# Side-chain swaps in an antibody Fv against a Bacteroidales DUF3791 protein

Target, a DUF3791 domain-containing protein from Bacteroidales: MIEQNQQNDPVKSPEIQEMIISNRIGQISAELAKRLNIAPERALELFYESKTCADLHDKRTGLYMYSNLYVADEFMREKEY

Starting Fv, numbered sequentially along each chain: VH: QVQLQESGPGLVAPSQSLSITCTVSGFSLTSNAINWVRQPPGKGLEWLGMISNYGTTFYNSALKSRLSISKDNSKSQVFLKMNSLHTDDTARYYCARKDIIGLDYWGQGTTVTVSS VL: DIVLTQSPASLSASVGETVTITCRASGNINNQLAWYQQKQGKSPQLLVYYASFLADGVPSRFSGSGSGTQYSLKINSLQPDDFGSYYCQHFYDYPYTFGGGTKLEIK

The predicted pose of the binder on its target:
Amino acid sequence: MIEQNQQNDPVKSPEIQEMIISNRIGQISAELAKRLNIAPERALELFYESKTCADLHDKRTGLYMYSNLYVADEFMREKEY
Amino acid sequence: QVQLQESGPGLVAPSQSLSITCTVSGFSLTSNAINWVRQPPGKGLEWLGMISNYGTTFYNSALKSRLSISKDNSKSQVFLKMNSLHTDDTARYYCARKDIIGLDYWGQGTTVTVSS
Amino acid sequence: DIVLTQSPASLSASVGETVTITCRASGNINNQLAWYQQKQGKSPQLLVYYASFLADGVPSRFSGSGSGTQYSLKINSLQPDDFGSYYCQHFYDYPYTFGGGTKLEIK
Repeated sequence: MIEQNQQNDPVKSPEIQEMIISNRIGQISAELAKRLNIAPERALELFYESKTCADLHDKRTGLYMYSNLYVADEFMREKEY
Repeated sequence: QVQLQESGPGLVAPSQSLSITCTVSGFSLTSNAINWVRQPPGKGLEWLGMISNYGTTFYNSALKSRLSISKDNSKSQVFLKMNSLHTDDTARYYCARKDIIGLDYWGQGTTVTVSS
Repeated sequence: DIVLTQSPASLSASVGETVTITCRASGNINNQLAWYQQKQGKSPQLLVYYASFLADGVPSRFSGSGSGTQYSLKINSLQPDDFGSYYCQHFYDYPYTFGGGTKLEIK
């Protein structure tokens, strides 16, 4: 019996993947705003400028595969909160 | 070609330990997380745990005290160990690759029967 | 832990019918939900990701929808190949739990 799953590696749309990451950035920032008791806009600025956010975008790090709450924890550790 | 294959003991006695090896090819364990999922006969899927590309582990809350996940990146192998087996642990055990979209590639699974 | 409740648990339908399967989360999972199809004796296969995007190669008669805590999988014009079991799973936080499953049988 030949392998049942002969599907080629699916082409994953770069545009959809970027949309997913962008939505996650918003969700992570909302979580950080709650933890830090700051405005969501300010949390977004802090997160967007962080190494953690850069790593979330860089697929070589693998951080994009983790949960939003795990990534929020990584940001808190990076900033020594 | 991304492939995952589980290898396990088949039959195990109650109170003993289960060890299953997931061998992967077509990608690096430093690039993706591996999840473990089981399915008892005639029942649904149960998430058991995950090991990240960095080696961080996460476990099903109800099974955490009995589970251990580890890996050897150089051998492209991920290991699942479960202690103190009960007949309710009889299931088909899968490993699956996590990508941004979900569990995109699954192994064929290996059946483990826990019986006297 | 986030609990996913699928309904119905089982469903009988005829070729050509349209069916809808639901997945309700115990908390907001922010569209971080996947649907899997599992045919008898086979491994699960990813069908839908991020609530509404079809995995490559999945026919357009499948559609996912929802947000927050309420999600659905719709299958238009059922084909013989569509019968089997369907599972939702979330990736909002650990553990990455599955719904209880929906078995879709031919009437």

Nothing was measured at the bench: all structures and outcomes were computed predictions.

## Light D93->S and Y94->E

This CDR-L3 mutant was a keeper, predicted to bind better than the start, and became the incumbent. Light S93 lay against target L69 as the aspartate had, while light E94 replaced ring contact with a hydrogen bond to target S67. A polar partner may have suited that serine, though neither swap was tested alone.

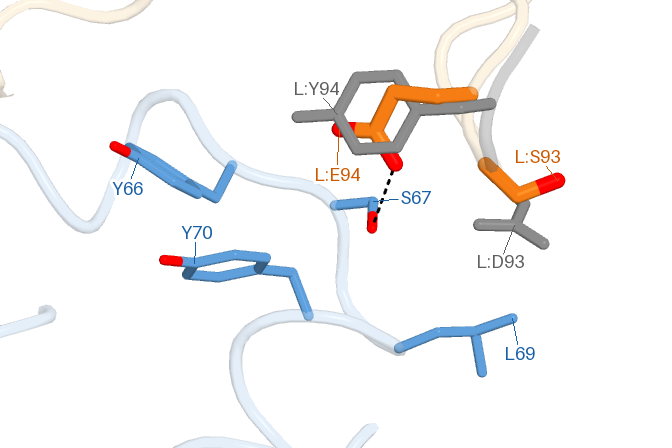
Light Y94->E and D93->S, old side chains gray and new ones orange, with target S67 and L69 in blue. In every panel, a dashed line is a polar contact in that particular model; the text follows the consensus of the predictions, so the two can differ.

## Light Y50->V and F53->Q

With the incumbent as baseline, these CDR-L2 swaps lowered predicted affinity. The original rings had together covered target I16, M19 and I20, and light Y50 had hydrogen-bonded to target N23. The mutant could not be placed reliably, perhaps because that hydrophobic helix face needed broader cover.

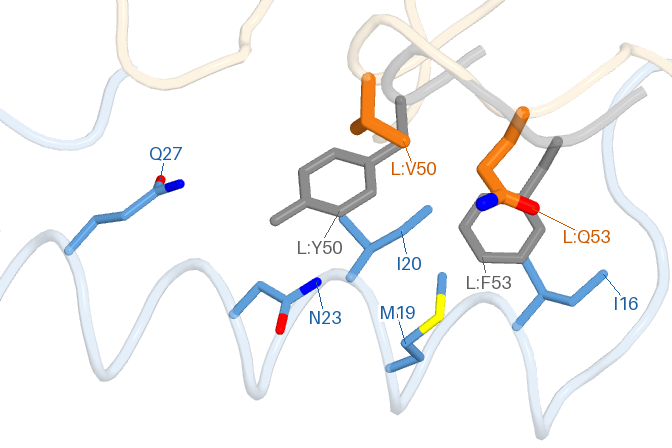
Light Y50->V and F53->Q with target I16, M19, I20 and N23.

## Heavy F58->L and K98->A, light S93->K

The predicted effect on binding, judged against the incumbent, was a large reduction. Heavy F58 (CDR-H2) had rested on target Y66 and Y70, heavy K98 (CDR-H3) had hydrogen-bonded to the target M65 backbone, and light S93 had touched target L69. No dependable pose emerged to show which change mattered.

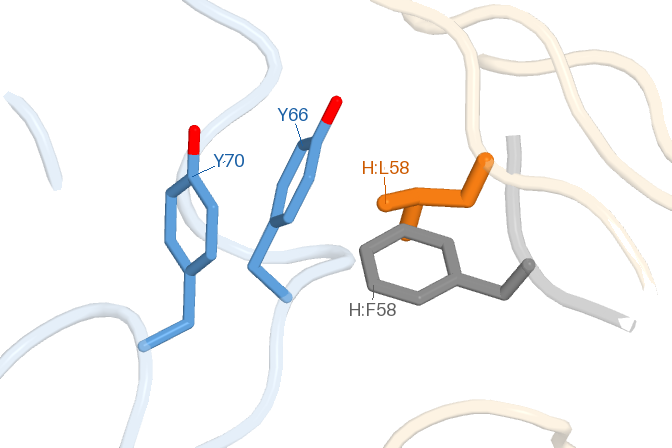
Heavy F58->L with target Y66 and Y70.

## Heavy S52->G and Y54->K, light A55->L

This mutant was predicted to bind better and became the incumbent. The CDR-H2 swaps gave up hydrogen bonds to target Y66 and the T61 backbone, but heavy M50 now met target Y66, and heavy N53 touched target M65 and bonded through its backbone to Y66. Glycine may have let the loop settle differently. Light L55 (CDR-L2) retained contact with target P10.

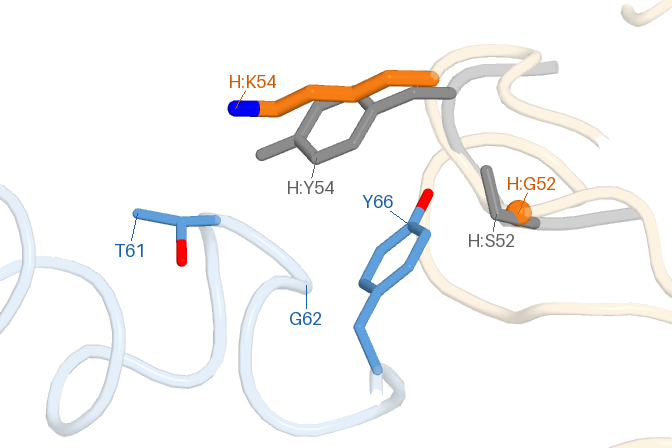
Heavy Y54->K and S52->G with target T61, G62 and Y66.

## Heavy N32->R and G52->A

Relative to the incumbent, this pair lowered computed affinity. Heavy N32 (CDR-H1) had grazed target M65; arginine hydrogen-bonded to target Y64 but approached the similarly charged K59. Heavy A52 pressed on target Y66, which lost its contact with heavy M50 and its bond to the heavy N53 backbone. Repulsion or crowding could have been responsible.

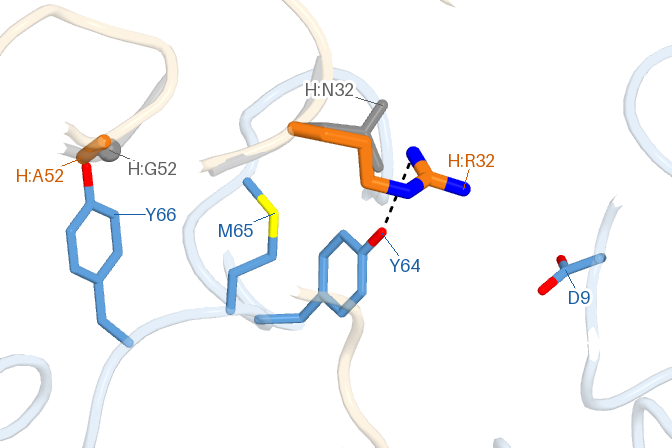
Heavy N32->R and G52->A with target Y64, M65 and Y66.

## Heavy N53->Y and F58->L, light L55->A

The modelled effect against the incumbent was a reduction in binding. Heavy Y53 (CDR-H2) leaned on target T61 and G62 without asparagine's hydrogen bonds to T61 and Y66. Heavy L58 let go of target Y66 and Y70, and light A55 of target P10. Any of these losses could have contributed.

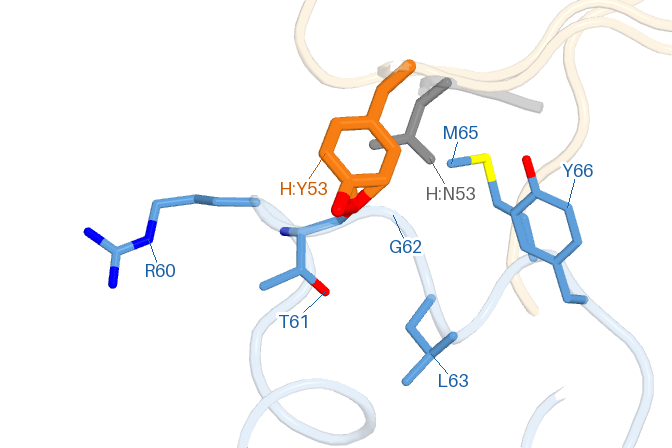
Heavy N53->Y with target T61, G62, M65 and Y66.

## Heavy N53->K

The heavy N53->K mutant was dropped, predicted to bind worse than the incumbent. Lysine kept the backbone bond to target Y66 and touched T61 and G62, but lost asparagine's other hydrogen bonds and its contact with target M65. Gains elsewhere did not compensate, suggesting that a short amide fitted this spot better than a long, charged chain.

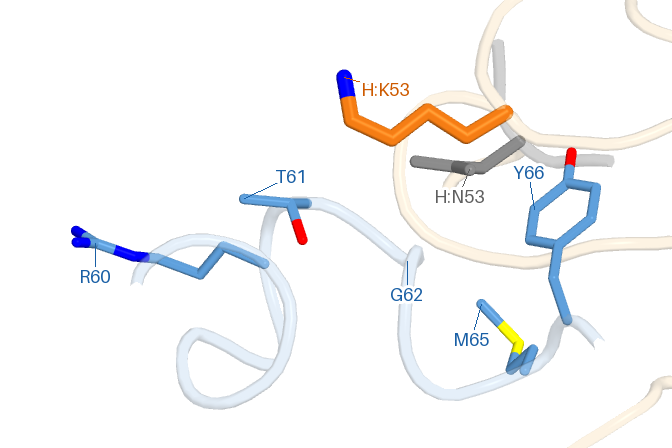
Heavy N53->K with target T61, G62, M65 and Y66.

## Heavy N32->L and F58->I, light L55->M

With the incumbent as baseline, these swaps raised predicted affinity, and all were carried forward. Heavy L32 settled against target M65, a plausible hydrophobic gain over asparagine. Heavy I58 still reached target Y66 and Y70, so no ring was needed there, while light M55 lost steady contact with target P10. Hydrogen bonds also rearranged: heavy N53 engaged the target R60 backbone, and the heavy T56 backbone took up target Y66. No swap could be credited individually.

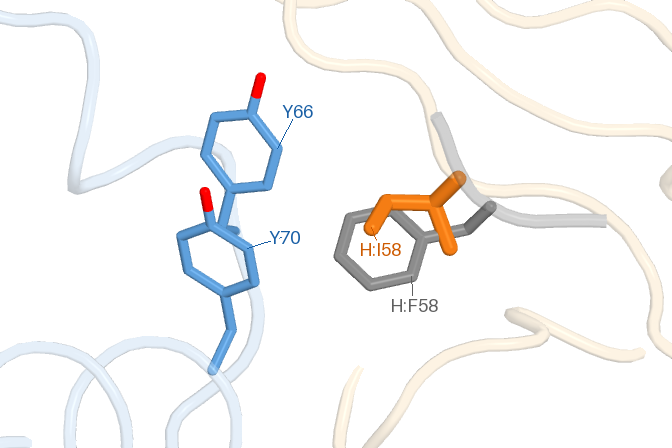
Heavy F58->I with target Y66 and Y70.

## Heavy I58->N, light Y49->S and F53->M

The effect on predicted binding was a steep fall from the incumbent. Heavy I58 had lain against target Y66 and Y70, while light Y49 (framework) and F53 had covered target I16, M19 and I20. The mutant had no reliable pose, possibly because both patches lost nonpolar surface together.

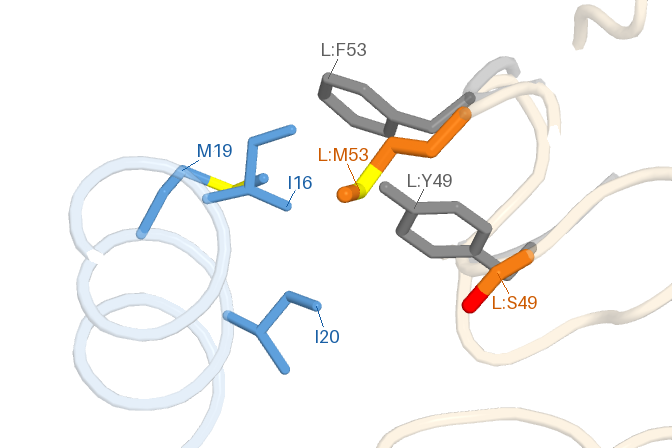
Light F53->M and Y49->S, overlaid on the earlier pose, with target I16, M19 and I20.

## Heavy S31->E, light Y49->L and Y50->R

This mutant was discarded, expected to bind far worse than the incumbent. Heavy S31 (CDR-H1) had only brushed target M65, whereas the light tyrosines had spanned target I16, M19, I20 and N23. Losing those rings seemed the likelier cause, but the structure was too uncertain to confirm it.

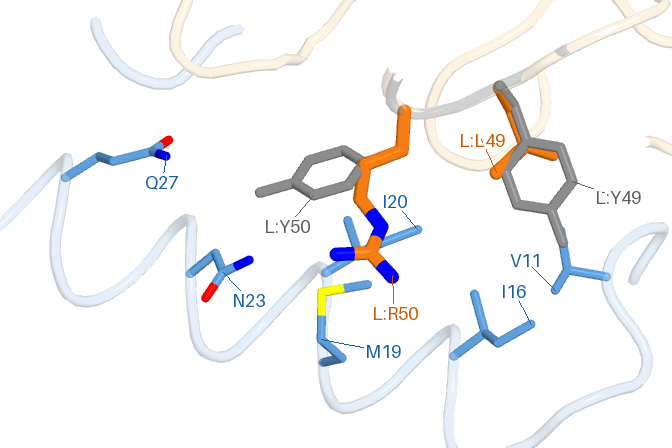
Light Y50->R and Y49->L, overlaid on the earlier pose, with target I16, M19, I20 and N23.

## Heavy N53->Y and D99->T, light S93->Y

Compared with the incumbent, these swaps sharply lowered modelled affinity. Heavy Y53 bonded to the backbone of target T61 instead of R60 and left M65, while heavy T56 lost its bond to target Y66. Heavy T99 (CDR-H3) removed a like charge near target D9 and touched P10; light Y93 stayed on target L69. A disturbed CDR-H2 may have outweighed any electrostatic relief.

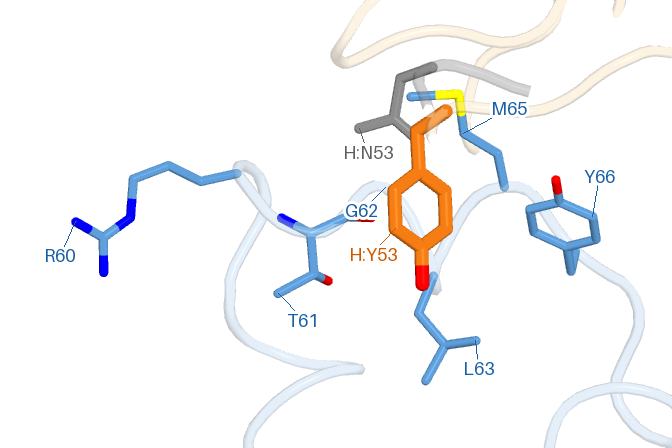
Heavy N53->Y with target R60, T61, M65 and Y66.

## Heavy K98->G

The predicted effect of heavy K98->G on binding was a large improvement, making this mutant the incumbent. The lysine had by now only skimmed target M65, and glycine made no lasting contact. Around it, heavy R97 gained a hydrogen bond to target N8, heavy L32 moved from target M65 to N8, and heavy M50 reached target M65, although heavy I100 left target I20. The benefit was probably indirect, with less bulk or more flexibility letting CDR-H3 resettle.

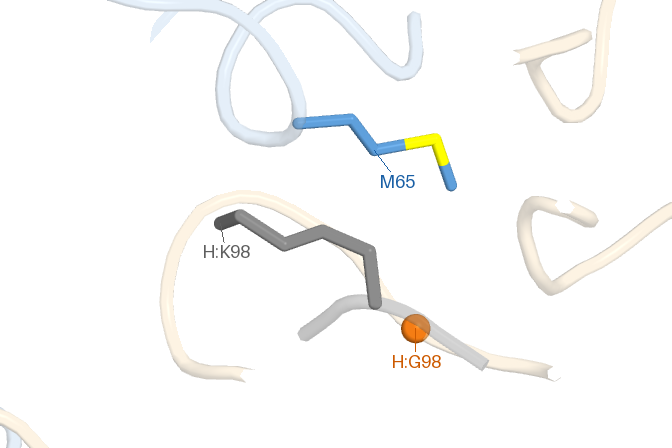
Heavy K98->G with target M65.

## Heavy M50->F and G52->A, light Y96->A

This mutant was dropped, with computed binding far below the incumbent's. In CDR-H2, heavy F50 kept target Y66 but lost M65, and heavy A52 touched target Y66 without glycine's backbone hydrogen bond. Heavy T56 also lost that tyrosine, suggesting crowding. Light A96 (CDR-L3) gave up the bond to the target S67 backbone.

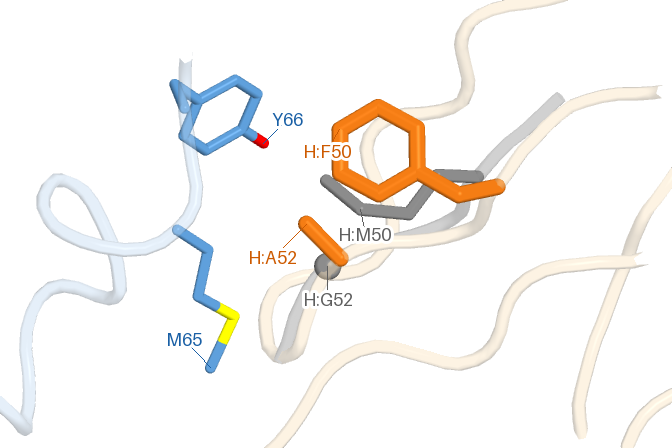
Heavy M50->F and G52->A with target M65 and Y66.

## Heavy S31->F and D99->F, light D56->Q

Against the incumbent, these swaps greatly lowered predicted affinity. Heavy 31 and light 56 (CDR-L2) remained peripheral. Heavy F99 traded target M65 for D9, P10 and Y64, while heavy R97, M50 and I101 lost contacts with target N8, M65 and I20, respectively. The ring may have displaced its neighbours.

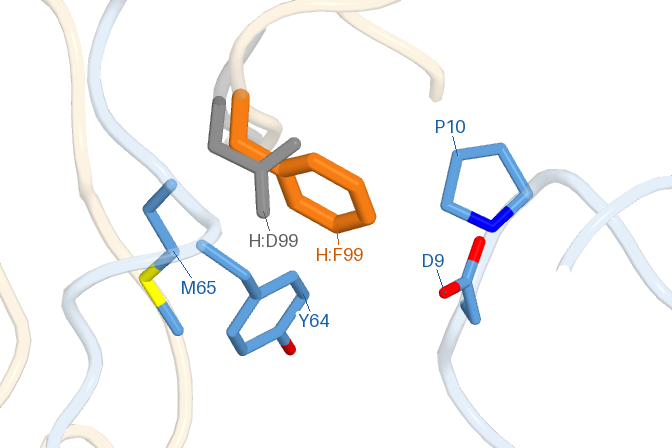
Heavy D99->F with target D9, P10, Y64 and M65.

## Heavy D99->F and I101->V, light F53->L

The computed effect on binding, judged against the incumbent, was a large reduction. Heavy F99 spread across target V11, Y64 and M65, heavy V101 (CDR-H3) kept target I20 but lost P10 and V11, and light L53 left target I16 and scarcely reached M19. The pose shifted, perhaps through added bulk at one site and shortened reach at the others.

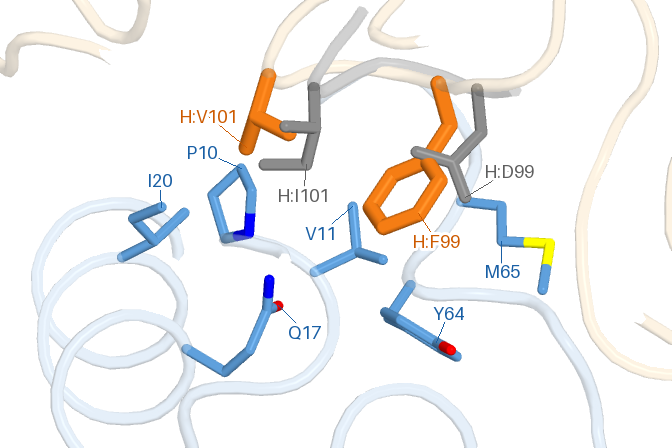
Heavy D99->F and I101->V with target P10, V11, I20, Y64 and M65.

## Light Y96->F

The light Y96->F mutant brought no clear predicted gain or loss, so the incumbent stayed. Phenylalanine rested on target S67 instead of hydrogen-bonding to its backbone, and light E94 added contact there. The hydroxyl therefore seemed dispensable with the ring in place.

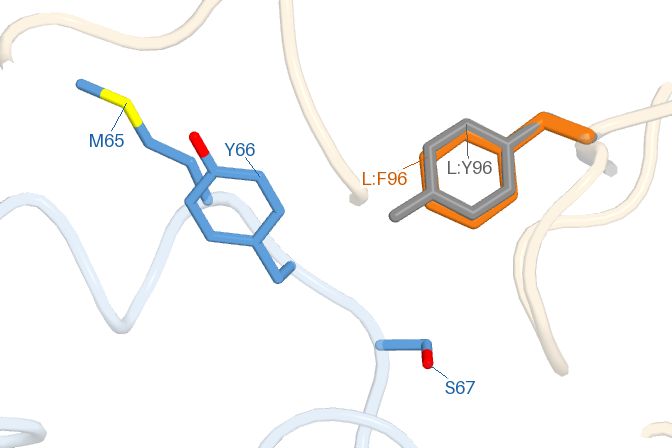
Light Y96->F with target M65, Y66 and S67.

## Heavy D99->M, light N30->L and F53->W

With the incumbent as baseline, these swaps cut expected affinity severely. Heavy M99 added target P10 to its M65 contact, and light W53 still covered target I16 and M19. Light L30 (CDR-L1) touched target Q27 without asparagine's hydrogen bond, and light Y50 slipped off target I20. These modest changes did not clearly explain so large a fall.

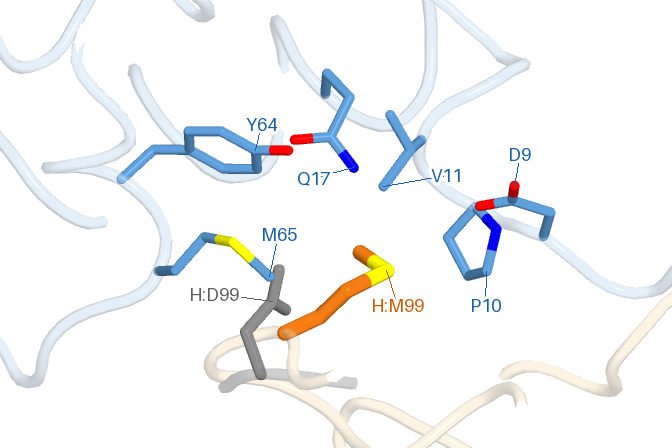
Heavy D99->M with target P10, Y64 and M65.

## Heavy M50->G, light Y50->S

The predicted effect against the incumbent was a large loss of binding. Heavy M50 had supported target M65 and Y66, and light Y50 had touched target I20 and hydrogen-bonded to N23. No trustworthy pose remained; the small replacements probably left gaps.

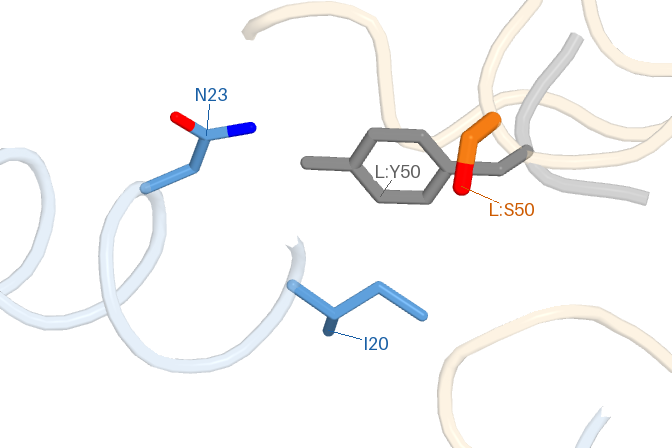
Light Y50->S with target I20 and N23.

## The final design and what the predictions favored

The best design was the heavy K98->G mutant, confidently modelled and predicted to bind far better than the start. It also carried heavy N32->L, S52->G, Y54->K and F58->I, and light A55->M, D93->S and Y94->E.

Final sequence: VH: QVQLQESGPGLVAPSQSLSITCTVSGFSLTSLAINWVRQPPGKGLEWLGMIGNKGTTIYNSALKSRLSISKDNSKSQVFLKMNSLHTDDTARYYCARGDIIGLDYWGQGTTVTVSS VL: DIVLTQSPASLSASVGETVTITCRASGNINNQLAWYQQKQGKSPQLLVYYASFLMDGVPSRFSGSGSGTQYSLKINSLQPDDFGSYYCQHFYSEPYTFGGGTKLEIK

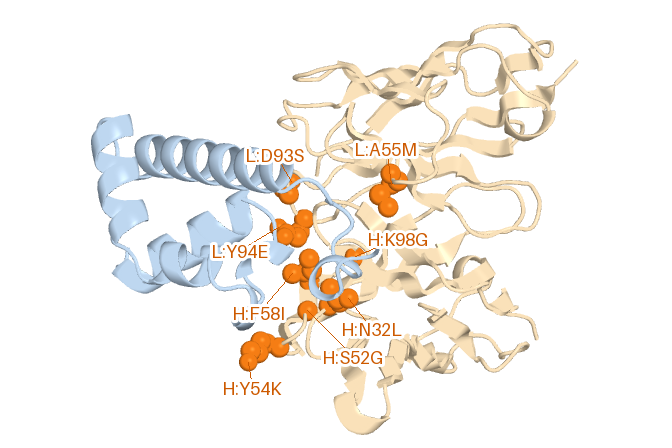
The final complex, target pale blue and binder pale orange, with side chains that differ from the start as orange spheres.

Around target M65, Y66 and Y70, the predictions favored hydrophobic heavy M50 and I58, glycine at heavy 52, and the short amide of heavy N53 bonding to the nearby target backbone. In CDR-H3 they favored glycine at heavy 98, the clearest single gain, with heavy R97 reaching target N8 and heavy I101 covering target P10, V11 and I20.

Along target V11 to N23, they favored keeping aromatic light Y49, Y50 and F53, though these were only changed in combinations. Target S67 was well served by polar light E94 and either tyrosine or phenylalanine at light 96.

The predictions argued against lysine at heavy 53. On the weaker evidence of combined swaps, they also disfavored tyrosine there, alanine at heavy 52, leucine or asparagine at heavy 58, replacing heavy M50 or D99, and stripping the light-chain rings from the target helix.